Client: The target is a winged helix-turn-helix domain-containing protein from Limosilactobacillus, with this sequence: MIDYTTLKHQADGTPTWDAFLGIILKVSVERQNWQSSELIQRTLEEANLPQSMLQMRYPQKSHDLVMRNRVSFALSDLAISGLLDRPKRGLYLPTSRGQELIRNTNKKKVTKRKIDRSKKIKI

The starting design is a minibinder of 87 residues: MTKEEIIKRLPNLTEEEIELILKYELPPDDVLFDEFVYENGLDEEVKDFTDSELDKISIKALRKWIKNIKGEITFEELKEEIKKLLQ

This is the structural model for those sequences.
Amino acid sequence: MIDYTTLKHQADGTPTWDAFLGIILKVSVERQNWQSSELIQRTLEEANLPQSMLQMRYPQKSHDLVMRNRVSFALSDLAISGLLDRPKRGLYLPTSRGQELIRNTNKKKVTKRKIDRSKKIKI
Amino acid sequence: MTKEEIIKRLPNLTEEEIELILKYELPPDDVLFDEFVYENGLDEEVKDFTDSELDKISIKALRKWIKNIKGEITFEELKEEIKKLLQ
């Protein structure tokens, strides 16, 4: 299980949207393809967030869950960047490029420079 | 996302709308709409639309979400307006 307190986070302790990029890629290989809601839910489960974070809502729009919005943002970004494939609306598949990035990140756990450069180039 | 990335993806938004998307971390329209369909049990309503048609509808739905954030419509009104886009 992930220790969520080690994720990139805002001052309030909640993970930033880009903290979910690696988690999405990691769990994406558990199936050959994913509906978006399934992958988002699986990512939130893997992040091992406390229930209070999972239930956080924006004060001015109480129907939006903060953590789901952040995972959704990361999911769309991975598809646009080609780190996940999106052959049709709502359907996501892992790619070799996305898995290569995660394998290189794991080998460089003590050195974060490659992750930061990859994210900057991707955007 | 940066302001420039939002403009490239959704080119007809006003400055105010872009700032609201950034402030409230609205997901891009593609994921936001697909999740709305799932959460509201609208799979049958979308079945007869092509992906290209749904891409256009999802952008319109994002604009309705922005109206809700601005307080111009309630969440119940937002749901009804999005459902009307599927009619």

Where does it sit?

Consultant: All structures and binding outcomes here come from computation, not measurement. The binder lies across the target helix carrying Arg68, Arg70, Ser72, Phe73 and Ser76. It also reaches two target loops, one with Tyr58, Gln60, Lys61 and His63, the other with Arg86, Arg89 and Gly90. Several acidic binder residues pair with the arginines.

Client: Each trial is compared with the parent sequence, the best design so far. What happens with binder Asp51 to Glu?

Consultant: Predicted binding is about the same. In helix 5, Asp51 only grazes target Lys88 and Arg89. The longer Glu rests against Arg89 without a clear benefit, so the parent sequence stays.

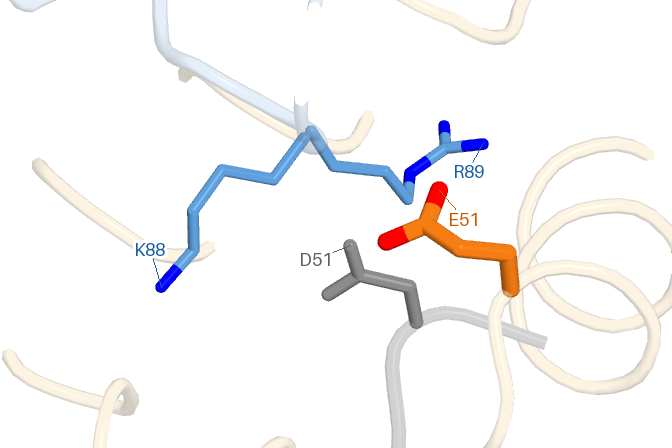
Asp51 to Glu beside target Lys88 and Arg89, with the old side chain gray, the new one orange and target residues blue. Here and below, any dashes link polar atoms that lie close in one sampled model; the text counts only contacts that most of the models share.

Client: And Phe33 to Trp, Asp51 to Lys and Phe75 to Met together?

Consultant: Computed binding goes down sharply, and no reliable pose emerges. Phe33 and Asp51 lie near target Arg89, while Phe75 rests on target His63. Lys may be repelled by that basic loop, but the three changes cannot be separated.

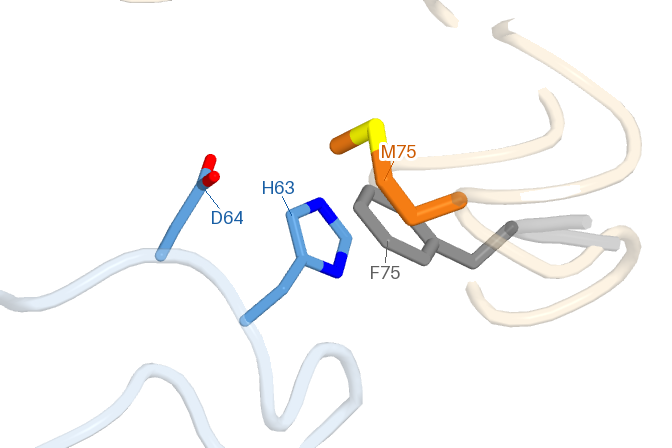
Phe75 to Met, with target His63 and Asp64.

Client: What about Asp30 to Gln, in helix 3?

Consultant: The predicted effect is neutral. Gln gives up a hydrogen bond to target Ser76 and a salt bridge to Arg86, but keeps the backbone bond to Arg89. Binder Asp34 picks up Arg86, which may compensate. The parent sequence stays.

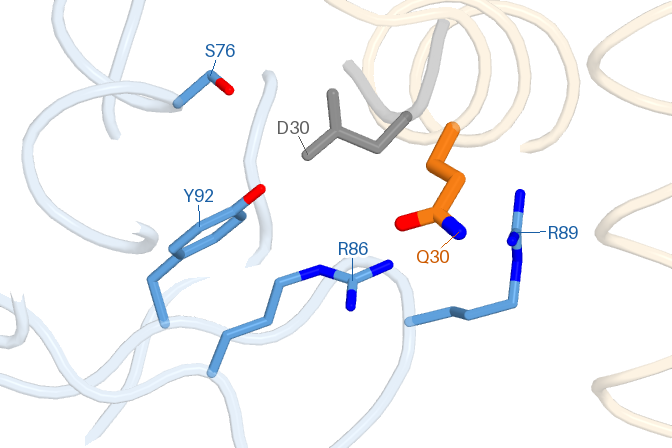
Asp30 to Gln, with target Ser76, Arg86, Arg89 and Tyr92.

Client: How do Glu39 to Leu and Leu54 to Phe fare?

Consultant: Predicted binding is weaker, and the pose shifts. Leu39, in helix 3, cannot keep the salt bridge to target Arg68. Phe54, in helix 5, touches target Arg89 as Leu does, while binder Tyr24 loses target Gln60. Either change could be responsible.

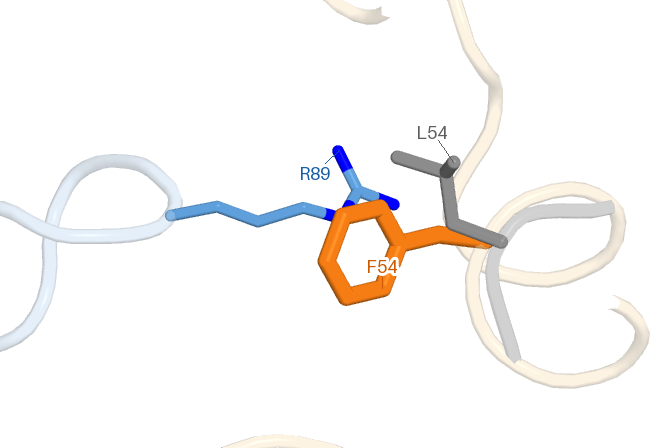
Leu54 to Phe near target Arg89, with the old binder laid onto the new pose.

Client: What does Leu26 to Met do?

Consultant: Computed binding goes down. This loop Leu brushes target Lys61, Asp64, Asn69 and Phe73, whereas Met brushes only Lys61 and Phe73. Binder Glu35 also leaves target Ile40. Such light contacts explain little, though branched Leu may hold the loop's shape better.

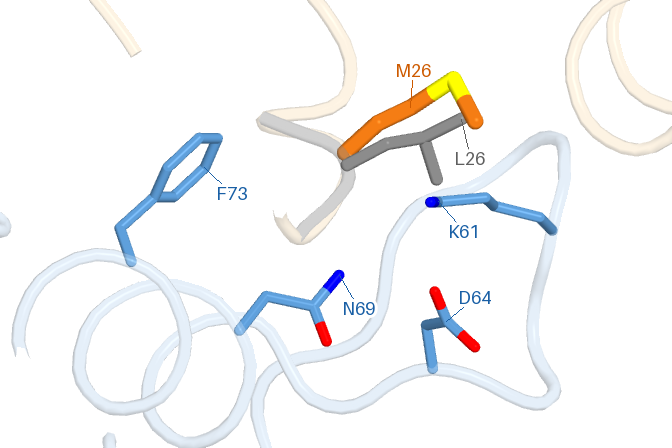
Leu26 to Met among target Lys61, Asp64, Asn69 and Phe73.

Client: Take Tyr24 to Asn, Phe33 to Leu and Ser58 to Ala.

Consultant: Predicted binding holds level. Asn24, in helix 2, keeps the backbone hydrogen bond to target Tyr58 but lacks the ring's contacts with Tyr58, Gln60 and Lys61. Ala58 drops a hydrogen bond to target Arg89, Leu33 remains marginal, and binder Asp51 settles against Arg89. The lost contacts seem dispensable in this combination, and the parent sequence stays.

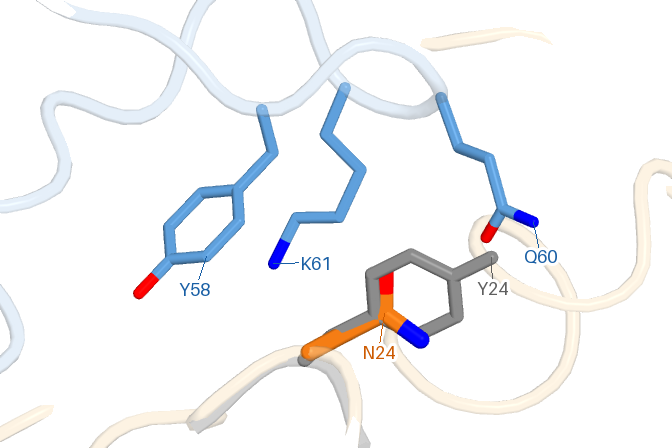
Tyr24 to Asn, with target Tyr58, Gln60 and Lys61.

Client: What comes of Glu25 to Tyr, Asp34 to Thr and Glu35 to Leu?

Consultant: The predicted effect is strongly negative, with no trustworthy pose. In the parent sequence these acids pair with target Arg70, Arg89 and Arg68, respectively. Removing them together probably costs too much charge complementarity, though no single loss can be blamed.

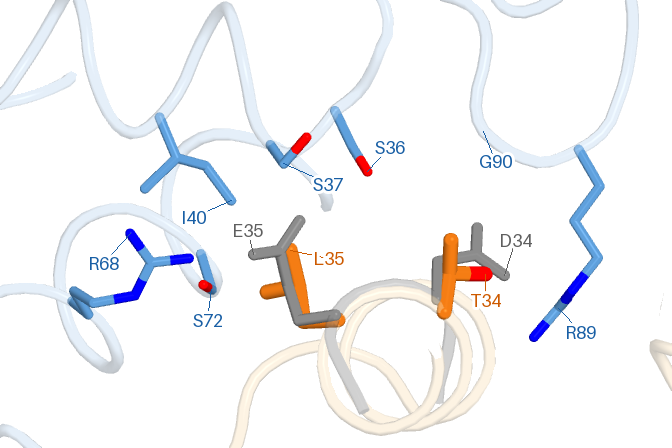
Glu35 to Leu and Asp34 to Thr, laid onto the earlier pose, near target Ser36, Ser37, Ile40, Arg68, Arg89 and Gly90.

Client: And Arg9 to Lys, Val37 to Ile and Phe75 to Asp?

Consultant: Computed binding hardly moves, so none is kept. Binder positions 9 and 37 have little or no target contact either way. Asp75, in helix 6, still touches target His63 and adds a hydrogen bond to it, so an aromatic ring seems unnecessary there.

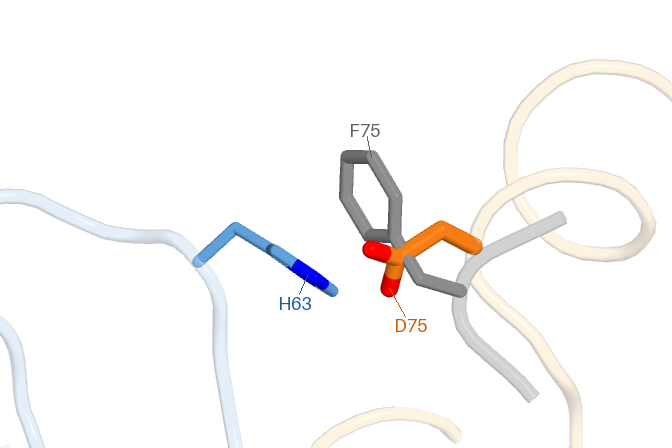
Phe75 to Asp beside target His63.

Client: How about Met1 to Phe with Asp30 to Thr?

Consultant: The predicted effect is negative. Phe1 lies on target Phe73, as Met does. Thr30 loses target Ser76 and Arg86, and binder Glu35 trades target Ser36 and Ser37 for Ser72. Gln30 tolerates similar losses, so the cause may be Phe1, Thr's branching in a helix, or the lack of a new partner for Arg86.

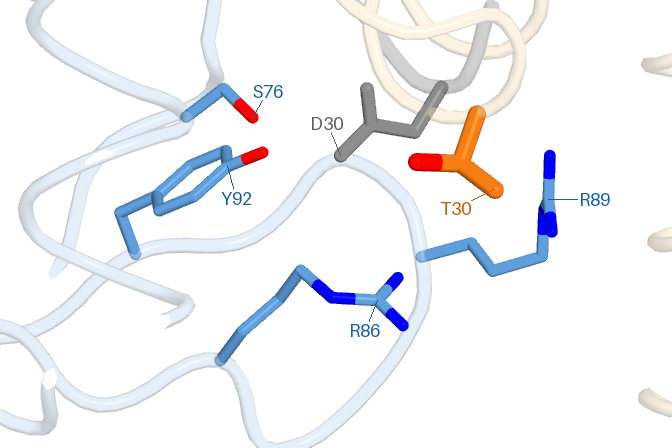
Asp30 to Thr, with target Ser76, Arg86, Arg89 and Tyr92.

Client: What happens with Asp43 to Glu, Ile69 to Phe and Phe75 to Asp?

Consultant: Predicted binding is stronger, and all three enter the parent sequence. In helix 5, Ile69 reaches only target Lys61, while Phe spreads across Tyr58, Gln60 and Lys61. Binder Leu26 also meets Tyr58. Glu43 has no steady contact and Asp75 only skims Lys61, so the ring is the likeliest contributor, although this trial does not isolate it.

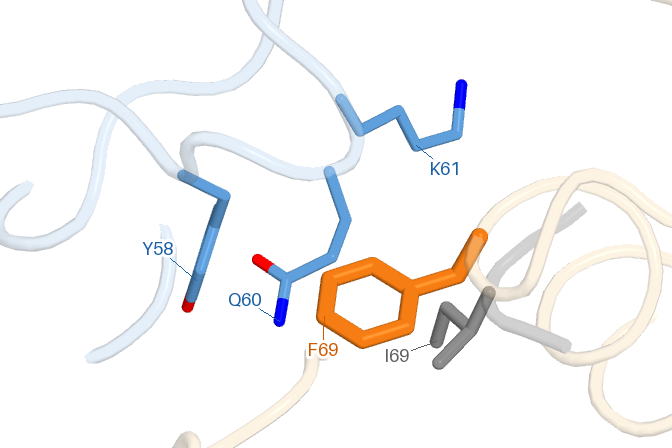
Ile69 to Phe, with target Tyr58, Gln60 and Lys61.

Client: From there, what about Asp30 to Leu, Leu54 to Phe and Phe69 to Gln?

Consultant: Computed binding goes down steeply, leaving no dependable pose. The changes remove an acid facing target Ser76 and Arg86, add bulk beside Arg89 and take the ring off the Tyr58 loop. Any of these could contribute.

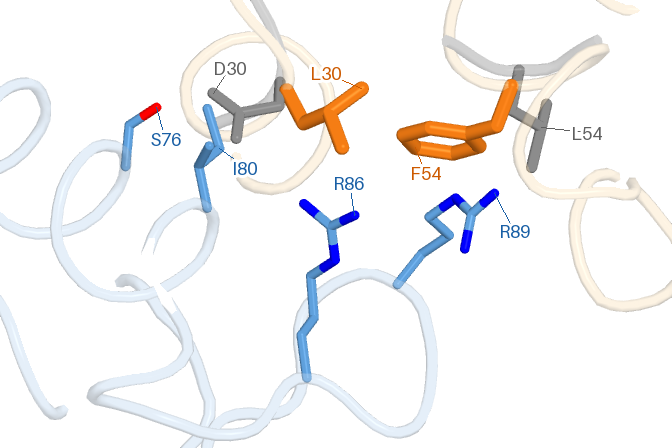
Asp30 to Leu and Leu54 to Phe, with target Ser76, Ile80, Arg86 and Arg89.

Client: And Met1 to Trp, Leu54 to Trp and Phe69 to Tyr?

Consultant: Predicted binding is far weaker, again without a credible pose. The original residues rest on target Phe73, Arg89 and the Tyr58 loop, respectively. Every replacement is larger, so crowding is plausible, but where is unresolved.

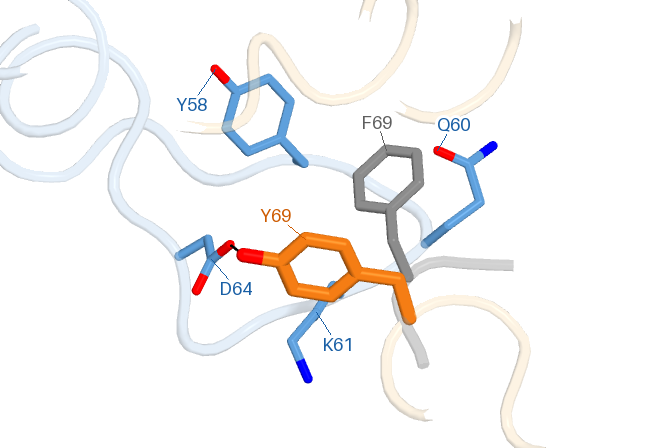
Phe69 to Tyr, with target Tyr58, Gln60, Lys61 and Asp64.

Client: What does Phe69 to Ile do alone?

Consultant: It has a large negative predicted effect. Ile loses target Tyr58 and Gln60 and scarcely reaches Lys61. Binder Leu26 also loses Tyr58, and binder Trp65 loses Lys61. This isolates Phe69 as important, probably because its broad, flat ring covers a surface that Ile cannot.

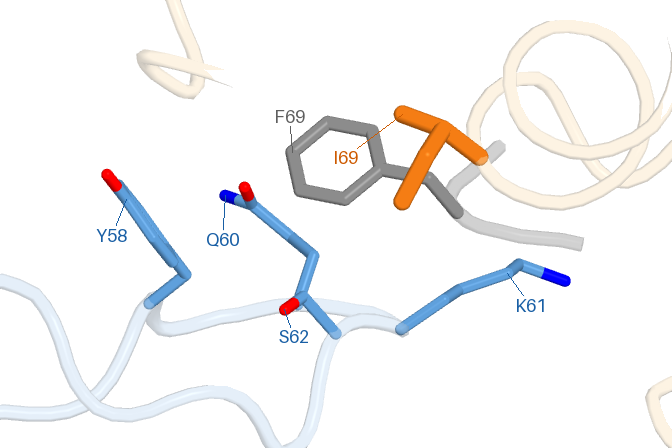
Phe69 to Ile, with target Tyr58, Gln60, Lys61 and Ser62.

Client: How do Glu25 to Gln and Leu32 to Ser compare?

Consultant: Computed binding goes up, and both join the parent sequence. In the loop, Gln25 gives up the salt bridge to target Arg70 but lies against Trp17, Arg70 and Phe73. Binder Met1 gains target Ser76, Asp77 and Ile80. A neutral amide may suit this partly aromatic patch better than a charge. Position 32 has no steady target contact either way, but could act through helix 3.

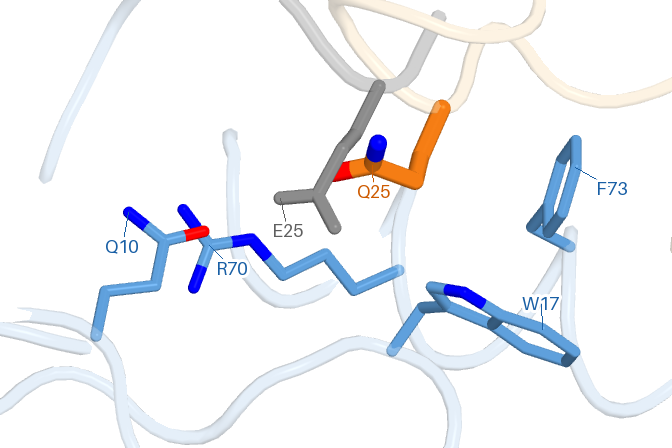
Glu25 to Gln, with target Gln10, Trp17, Arg70 and Phe73.

Client: What about Gln25 to Ala with Asp55 to Ser?

Consultant: Predicted binding is much weaker, and no convincing pose remains. Ala is probably too short to fill Gln's place, and Ser55, in helix 5, cannot make Asp's salt bridge to target Arg89. Their shares of the loss are unknown.

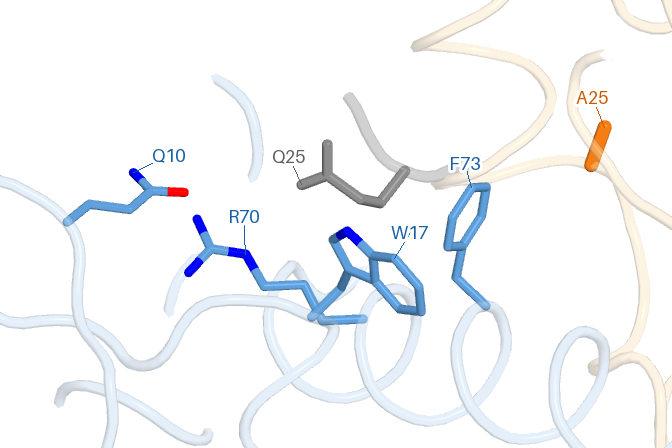
Gln25 to Ala, laid onto the earlier pose, with target Gln10, Trp17, Arg70 and Phe73.

Client: And Glu39 to Lys?

Consultant: The predicted effect is positive, so Lys39 is carried forward. It exchanges a salt bridge with target Arg68 for one with Asp64, and binder Trp65 gains a hydrogen bond to Asp64. Binder Glu35 still pairs with Arg68, so the reversal probably helps by giving both target charges a partner.

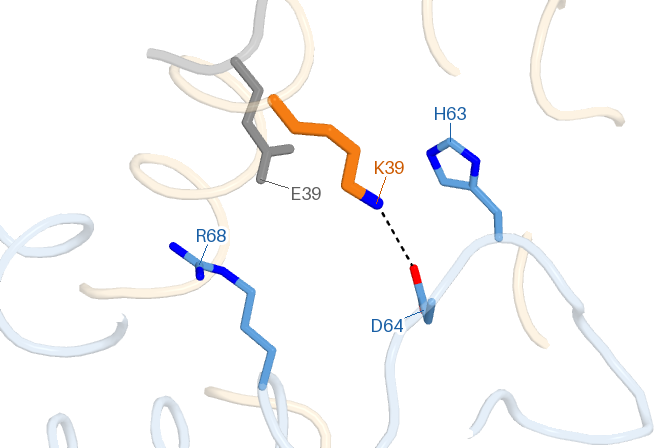
Glu39 to Lys, with target His63, Asp64 and Arg68.

Client: What happens with Asp30 to Ser and Glu35 to Lys?

Consultant: Computed binding goes down a long way, and the binder adopts a different pose. Ser30 loses the hydrogen bond to target Ser76. Lys35 leaves target Ile40 and Arg68 for Asn69, Ser72 and Phe73. Repulsion from Arg68 is a reasonable inference, though Ser30 may contribute too.

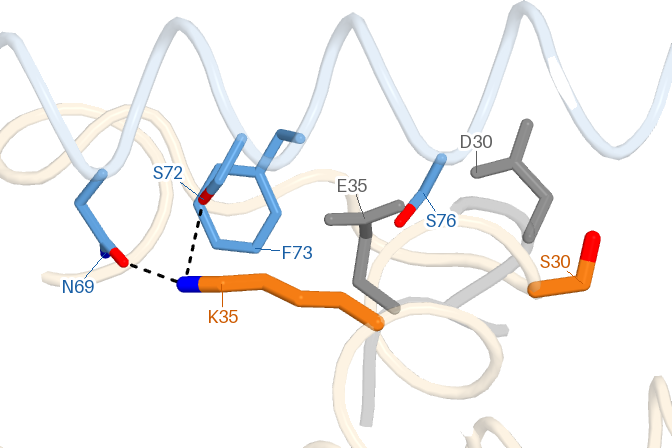
Glu35 to Lys and Asp30 to Ser, with target Asn69, Ser72, Phe73 and Ser76 and the old binder laid onto the new pose.

Client: Which design comes out best overall?

Consultant: The one combining Glu25 to Gln, Leu32 to Ser, Glu39 to Lys, Asp43 to Glu, Ile69 to Phe and Phe75 to Asp. Its predicted binding is far stronger than the starting design's, with a confidently modelled interface. Its sequence is: MTKEEIIKRLPNLTEEEIELILKYQLPPDDVSFDEFVYKNGLEEEVKDFTDSELDKISIKALRKWIKNFKGEITDEELKEEIKKLLQ

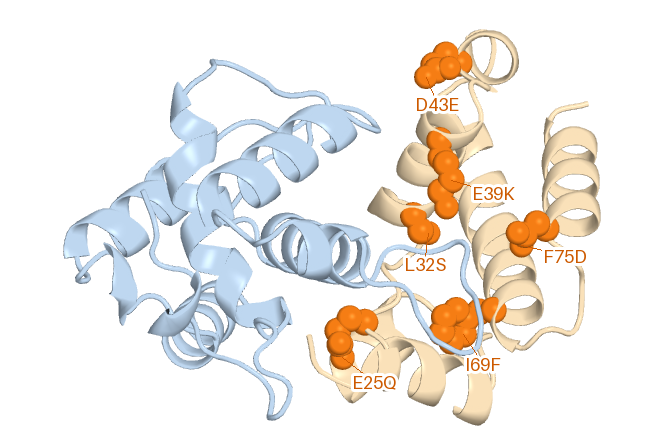
The final complex, with the target pale blue, the binder pale orange and side chains that differ from the start as orange spheres.

Client: So what does this target want from a binder?

Consultant: The predictions favor Phe at binder position 69, against target Tyr58 and Gln60, and Lys at 39, facing target Asp64. Single changes support both, and also favor Leu over Met at 26. With less certainty, they favor neutral Gln at 25, against target Trp17, Arg70 and Phe73.

They also favor keeping acids at binder positions 34 and 55 for target Arg89, and at 35 for Arg68, although that evidence comes from combined changes. Binder Met1, Pro27, Pro28 and Val31 provide nonpolar cover for the target helix around Ser72, Phe73 and Ser76. Positions 24, 51 and 75 tolerate some substitution, and 30 accepts Gln.

The predictions argue against Ile at 69 and against stripping several acids at once. More tentatively, they disfavor bulky rings at 1 and 54, and Lys at 35 or 51, where it would face the target's arginines.